Researcher: The target is a cysteine methyltransferase from Gammaproteobacteria.

Target sequence: MVPSASEQNEDSSISREQIIWQVVCTIPPGRVASYSQIARLAGLQGLARFVGRTMSQLPEGSDVPWHRVLKQDGRIAFPPDSNRFLHQKRRLTEEGVLIKNGRVPMSQFRWEP

Starting minibinder: SRERERRRERAERELRRLREALAQKDKHVAQIDTRLGPIFSPEELEEAKREALAVFEEAARRYEELKEEIRALQ

In silico complex, binder last:
């Protein structure tokens, strides 16, 4: 029987993607976080693009609150007037997070765990 | 079918989400002045209120549509 060196490294209960999802799921309604903040909290500092890719792979009907994740300057990452942009803006507004000139005021709405 | 059940479950989750958002509407609109007043001009605050109210009007419409959709998926 060959011992599996990968059992400790596979993280069979938690993958990197699942860690990101769990961090995003802890953002409370009415608060937002940047991709780099999520990466840092997930133990993936410097991997904000991986966070963005992981989020882009979820279906629109997902329960993960992707709408609470923004660019560092408070902008929505999707093209303006795209369905995803409008959906994210609507979801944020329904939680009381407001957008001015294409940006969420991060000083007022940034999640501070 | 399992697909029909999954569609119904998603619609029911969205319905509950919209009900919660609509229940918080007055609070969110009232808080615009206190949360954003130091940052926004008076004109920007009024635009933010108009946009928020439009969002809640659409949420109310989607809420009623989802009720009919759920009924049709039974």
């Amino acid at each position: 029987m060959v011992p599996s060196a990968s059992e400790q490294n596979e993280d069979s209960s938690i993958s990197r993607e699942q860690i990101i999802w769990q961090v995003v799921c802890t953002i409370p309604p009415g608060r937002v976080a940047s991709y780099s903040q999520i990466a840092r909290l997930a133990g993936l500092q410097g991997l904000a693009r991986f966070v963005g890719r992981t989020m882009s792979q979820l279906p629109e009907g997902s329960d993960v609150p992707w709408h609470r994740v923004l660019k560092q300057d408070g902008r929505i990452a999707f093209p303006p007037d795209s369905n995803r942009f409008l959906h994210q803006k609507r979801r944020l507004t329904e939680e009381g997070v407001l957008i001015k000139n294409g940006r969420v005021p991060m000083s007022q709405f940034r999640w501070e765990p | 079918s399992r697909e029909r059940e999954r569609r119904r479950e998603r619609a029911e989750r969205e319905l509950r989400r919209l009900r919660e958002a609509l229940a918080q509407k007055d609070k969110h609109v009232a808080q615009i002045d206190t949360r954003l007043g130091p940052i926004f001009s008076p004109e920007e605050l009024e635009e933010a209120k108009r946009e928020a109210l439009a969002v809640f009007e659409e949420a109310a419409r989607r809420y009623e549509e989802l009720k009919e959709e759920i009924r049709a998926l039974q």

Modeller: All structures and binding effects here are computed, not measured.

Researcher: What happens to affinity for the target when P38G is introduced into the binder?

Modeller: Predicted affinity rises, so P38G becomes the reference. Neither proline nor glycine at this loop position keeps a steady hold on the target, and binder A21 loses contact with target E94. The contacts don't explain the gain, though glycine may let the loop settle more comfortably.

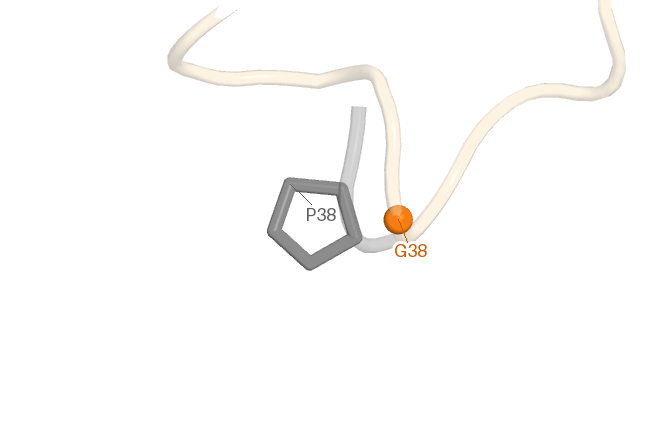
P38G, with no target residue near enough to draw; close-ups show the old side chain in gray, the new in orange and target residues in blue. In every panel, a dashed line is a polar contact in that particular model; the description keeps to bonds found in a majority of the models.

Researcher: Could F40E boost binding?

Modeller: No, it likely reduces binding sharply. The loop's F40 rests against target K100, whereas the mutant has no reliable docked arrangement. Glutamate might seem a natural partner for lysine, but the site probably needs a nonpolar surface against the lysine's hydrocarbon stem.

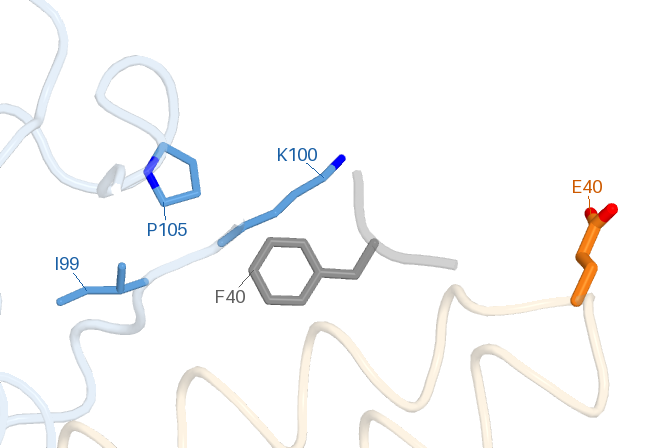
F40E overlaid on the reference pose, with target I99, K100 and P105.

Researcher: Weaker or stronger: the binder with R35Y?

Modeller: Much weaker, by prediction. In helix 1, R35 hydrogen-bonds to the backbone of target Q108 and touches F109, despite the like charge of target R31 nearby. Tyrosine lies against L98 and Q108 instead. Binder I39 leaves Q108, while A21 regains E94. Losing the hydrogen bond and the F109 contact may be costly in this background.

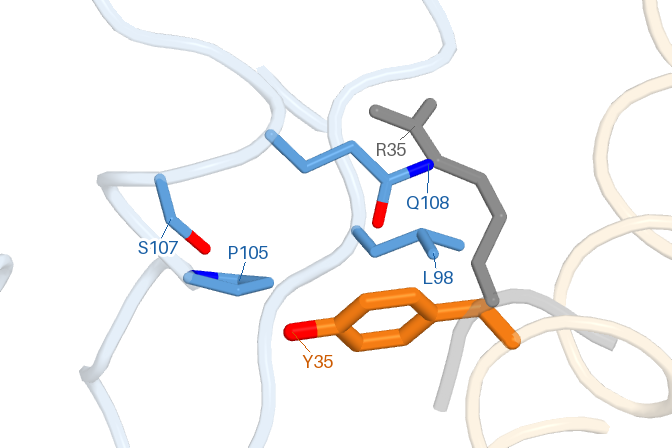
R35Y, with the old binder overlaid on the new pose, near target L98, P105, S107 and Q108.

Researcher: Does binding survive E51R intact?

Modeller: No, it is predicted to weaken greatly. E51, in helix 2, forms a salt bridge with target K89. With arginine the binder docks differently, and the new side chain meets target T93 and E94. Reversing the charge opposite K89 plausibly unsettles the original arrangement.

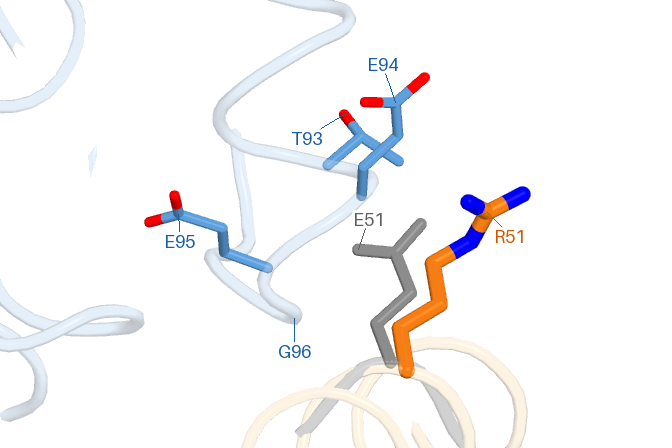
E51R, with the old binder overlaid on the new pose, near target T93, E94, E95 and G96.

Researcher: Would swapping the reference for the F40P mutant improve our hit?

Modeller: No, the prediction is a major setback. In place of phenylalanine's contact with target K100, no dependable complex emerges. Proline is nonpolar, but it is short and constrains the backbone, so reach or loop shape probably matters too.

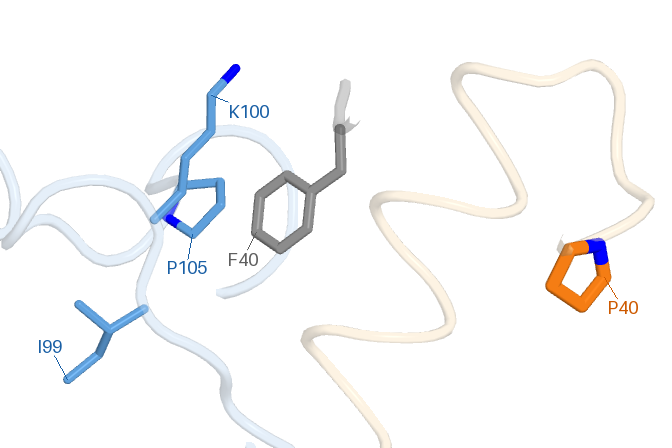
F40P overlaid on the reference pose, with target I99, K100 and P105.

Researcher: What does A52M do to affinity?

Modeller: Computed affinity rises, making P38G+A52M the reference. Alanine in helix 2 only grazes target T93, while methionine reaches across T93, G96 and L98. Its long, flexible, nonpolar side chain seems to fill space that alanine leaves empty.

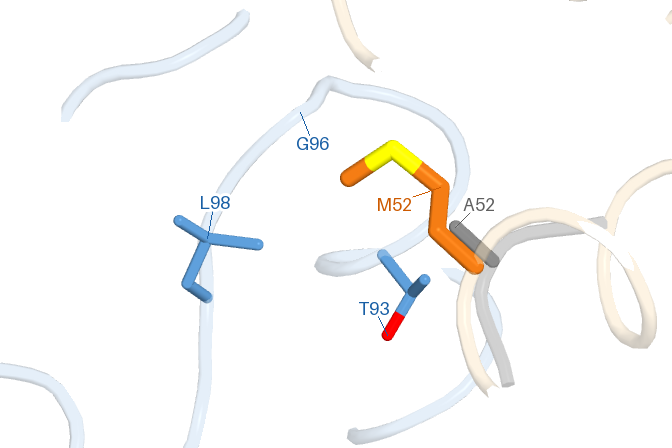
A52M beside target T93, G96 and L98.

Researcher: Could F56L strengthen binding?

Modeller: No, it likely reduces binding. F56 in helix 2 leans on target E94, and leucine keeps no lasting contact. Binder A21 picks up E94 and H28 gains a hydrogen bond to the backbone of target E95, but these apparently fail to replace the broad aromatic ring.

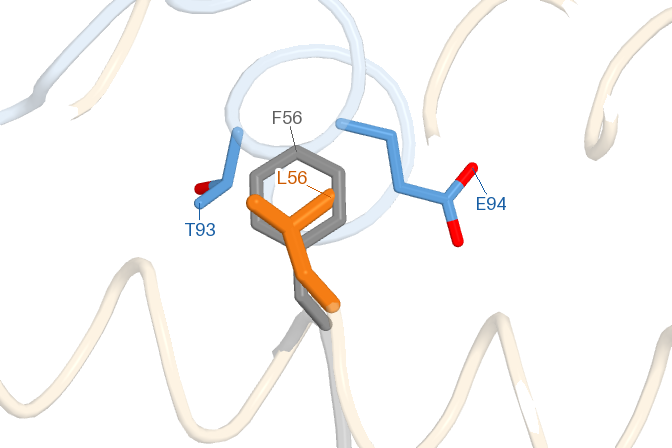
F56L beside target T93 and E94.

Researcher: Is the binder weaker or stronger with L36F?

Modeller: Neither, in the predictions, so the reference stays. L36 in helix 1 touches target L98, and phenylalanine adds Q108 and F109. Meanwhile, binder I39 loses Q108, F40 loses P105 and M52 loses L98. The larger ring seems to gain ground at its neighbours' expense.

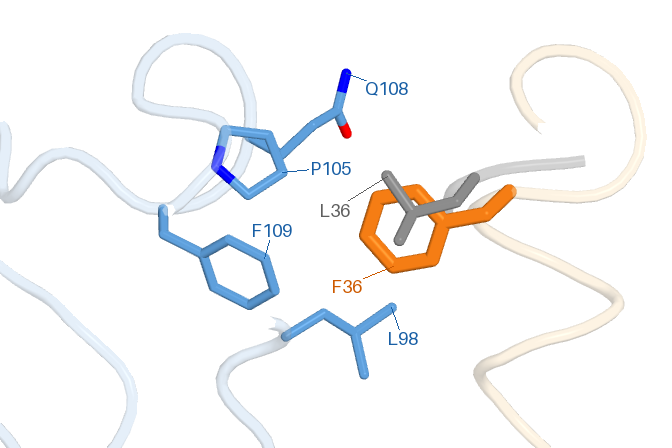
L36F among target L98, P105, Q108 and F109.

Researcher: Does binding come through M52R intact?

Modeller: No, modelled binding weakens severely. Methionine covers target T93, G96 and L98. Arginine keeps only G96 of these, while hydrogen-bonding to the backbone of G96 and V97. Binder I32 also loses L98, although F40 gains it and A21 gains E94. Hydrogen bonds probably cannot repay placing a charge on this largely nonpolar patch.

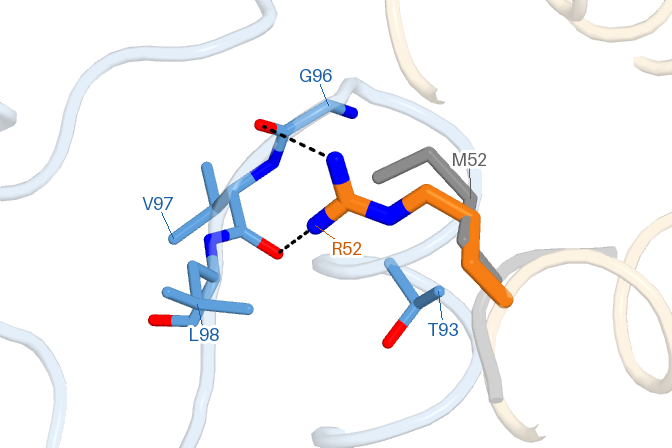
M52R beside target T93, G96, V97 and L98.

Researcher: Would adding R35Y to the present reference, which carries M52, improve our hit?

Modeller: No, it's predicted to be a lateral change, and is not kept. Here R35 touches target F109 and sits near R31, without the earlier hydrogen bond. Tyrosine retains F109 and adds L98 and Q108. Binder I39 gains P105 and a backbone hydrogen bond to K100, and F40 gains L98, but L36 and M52 both lose L98. The mutation may cost less than before because F109 stays covered and there is no Q108 hydrogen bond to lose.

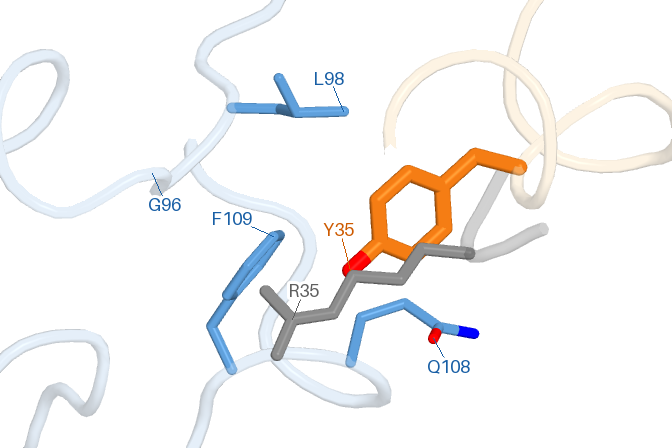
R35Y beside target G96, L98, Q108 and F109.

Researcher: How does affinity respond to H28N?

Modeller: Predicted affinity falls. H28 in helix 1 lies across target E95 and G96, whereas asparagine reaches only G96. The smaller amide presumably covers this stretch less well than a flat ring.

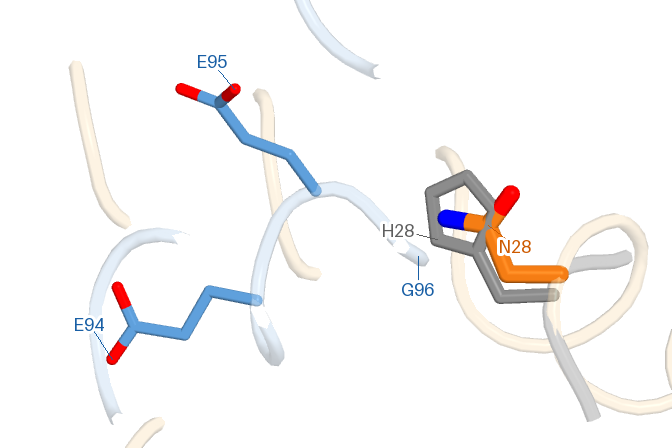
H28N beside target E94, E95 and G96.

Researcher: Could R35K boost binding?

Modeller: No, binding likely stays level. Lysine gives up arginine's contact with target F109 and merely brushes Q108, but it is also no longer close to the like charge of R31. These effects may cancel, or position 35 may contribute little in this reference.

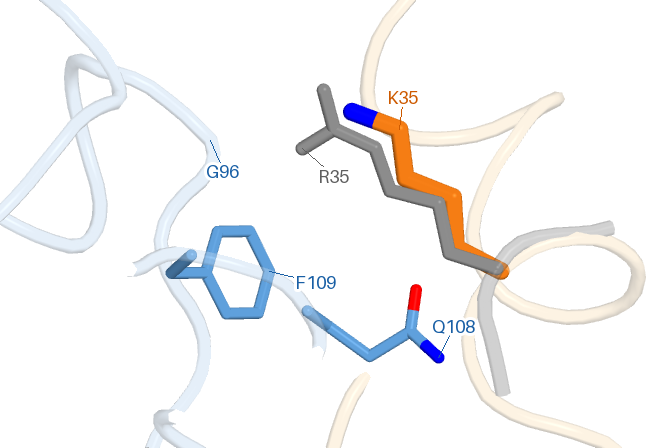
R35K near target G96, Q108 and F109.

Researcher: Weaker or stronger with F40M?

Modeller: Neither, as computed, and F40 stays. Phenylalanine touches target K100 and P105, and methionine keeps just K100. Taken with the glutamate and proline mutants, this suggests that a sizeable nonpolar side chain is needed, though not necessarily an aromatic one.

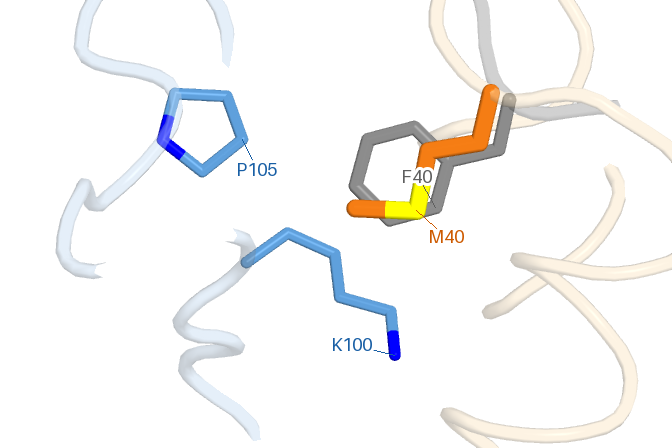
F40M beside target K100 and P105.

Researcher: Does binding survive R17E?

Modeller: No, it is expected to weaken greatly. R17 in helix 1 forms a salt bridge with target E94 and lies against target R91 despite their shared charge. Glutamate loses the bridge and hardly reaches R91. Binder V55 also loses E94, while A21 gains it. An acid here probably repels E94, with little compensation from R91.

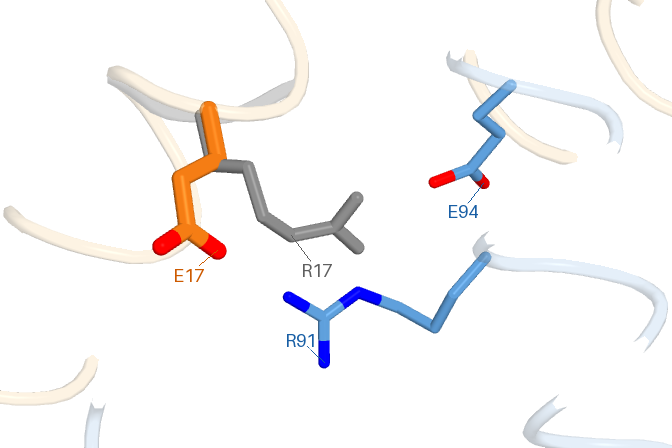
R17E near target R91 and E94.

Researcher: Would the R17Q mutant improve on the reference?

Modeller: No, it is a predicted setback, though milder than R17E. Glutamine hydrogen-bonds to target R91, but the salt bridge to E94 is gone, as is binder V55's contact there. The order of positive, neutral, then negative suggests that pairing with E94 matters more than accommodating R91.

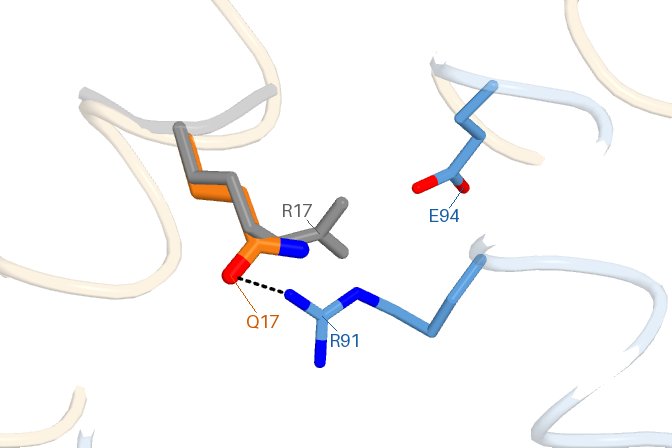
R17Q near target R91 and E94.

Researcher: What happens to affinity with I39S?

Modeller: Modelled affinity holds steady, and the reference is unchanged. The loop's isoleucine touches target Q108, while serine only skims K100. That Q108 contact appears dispensable, and a small polar residue is tolerated.

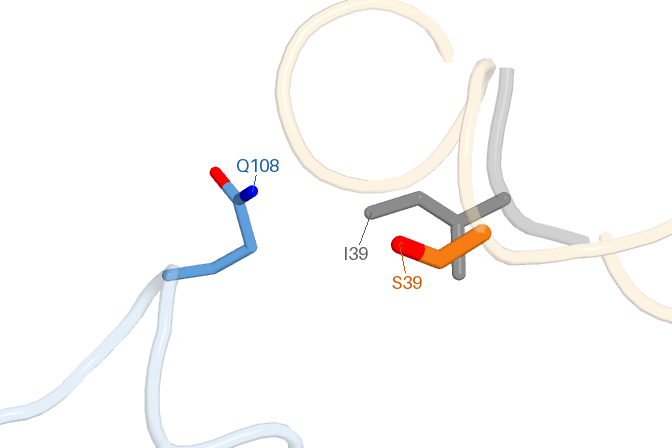
I39S near target Q108.

Researcher: Could A59V tighten binding?

Modeller: No, it likely reduces binding. Alanine in helix 2 scarcely meets target E94. Valine makes fuller contact, but binder V55 loses its own contact with E94. The branched side chain may crowd this spot, and it also favors helices less than alanine does.

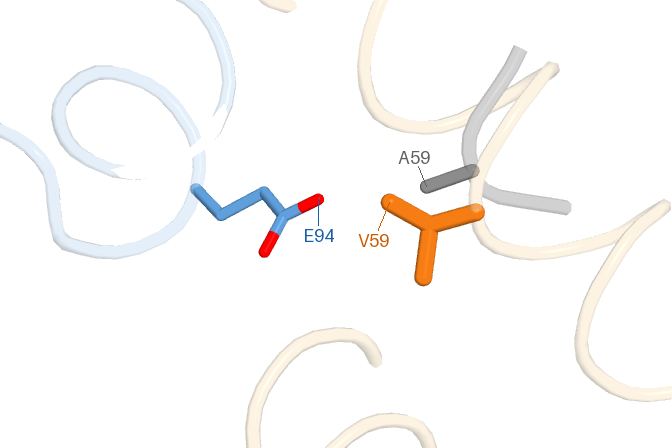
A59V beside target E94.

Researcher: Which design comes out best overall?

Modeller: P38G+A52M, which is predicted to bind far better than the starting design, with a confidently modelled interface.

Final sequence: SRERERRRERAERELRRLREALAQKDKHVAQIDTRLGGIFSPEELEEAKREMLAVFEEAARRYEELKEEIRALQ

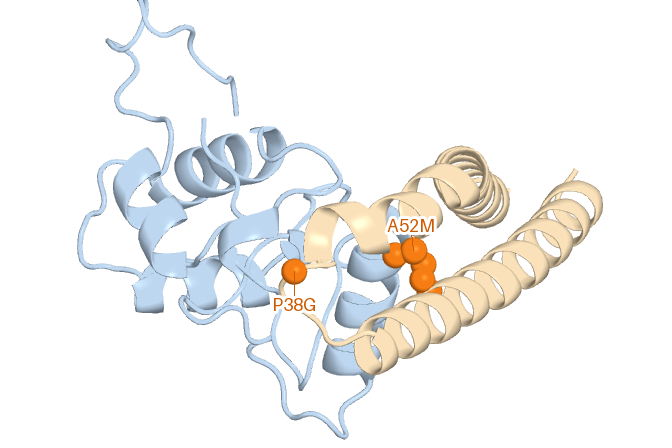
The final complex, with the target in pale blue, the binder in pale orange and the side chains that differ from the start as orange spheres.

Researcher: What does this target want from a binder?

Modeller: The predictions favor close coverage of the target's stretch from T93 to L98, flanked by complementary charges. On the binder, that means methionine at 52 over T93, G96 and L98, phenylalanine at 56 against E94, and histidine at 28 across E95 and G96. Position 17 does best with a positive side chain reaching target E94, and position 51 with an acid facing K89. The loop favors glycine at 38 and a large nonpolar residue at 40 against target K100.

Binder I32 and L36 also contact L98, and V55 meets T93 and E94, while R13 and E44 form salt bridges with target D63 and K100. Of these, only 36 is varied, and it accepts phenylalanine. Position 39 tolerates serine, and 35 accepts lysine or tyrosine when M52 is present.

The predictions argue against reversing the charge at 17 or 51, removing it at 17, placing arginine at 52, or using glutamate or proline at 40. They also disfavor shrinking the side chains at 28 and 56, and adding bulk at 59, where the new contact comes at a neighbour's expense.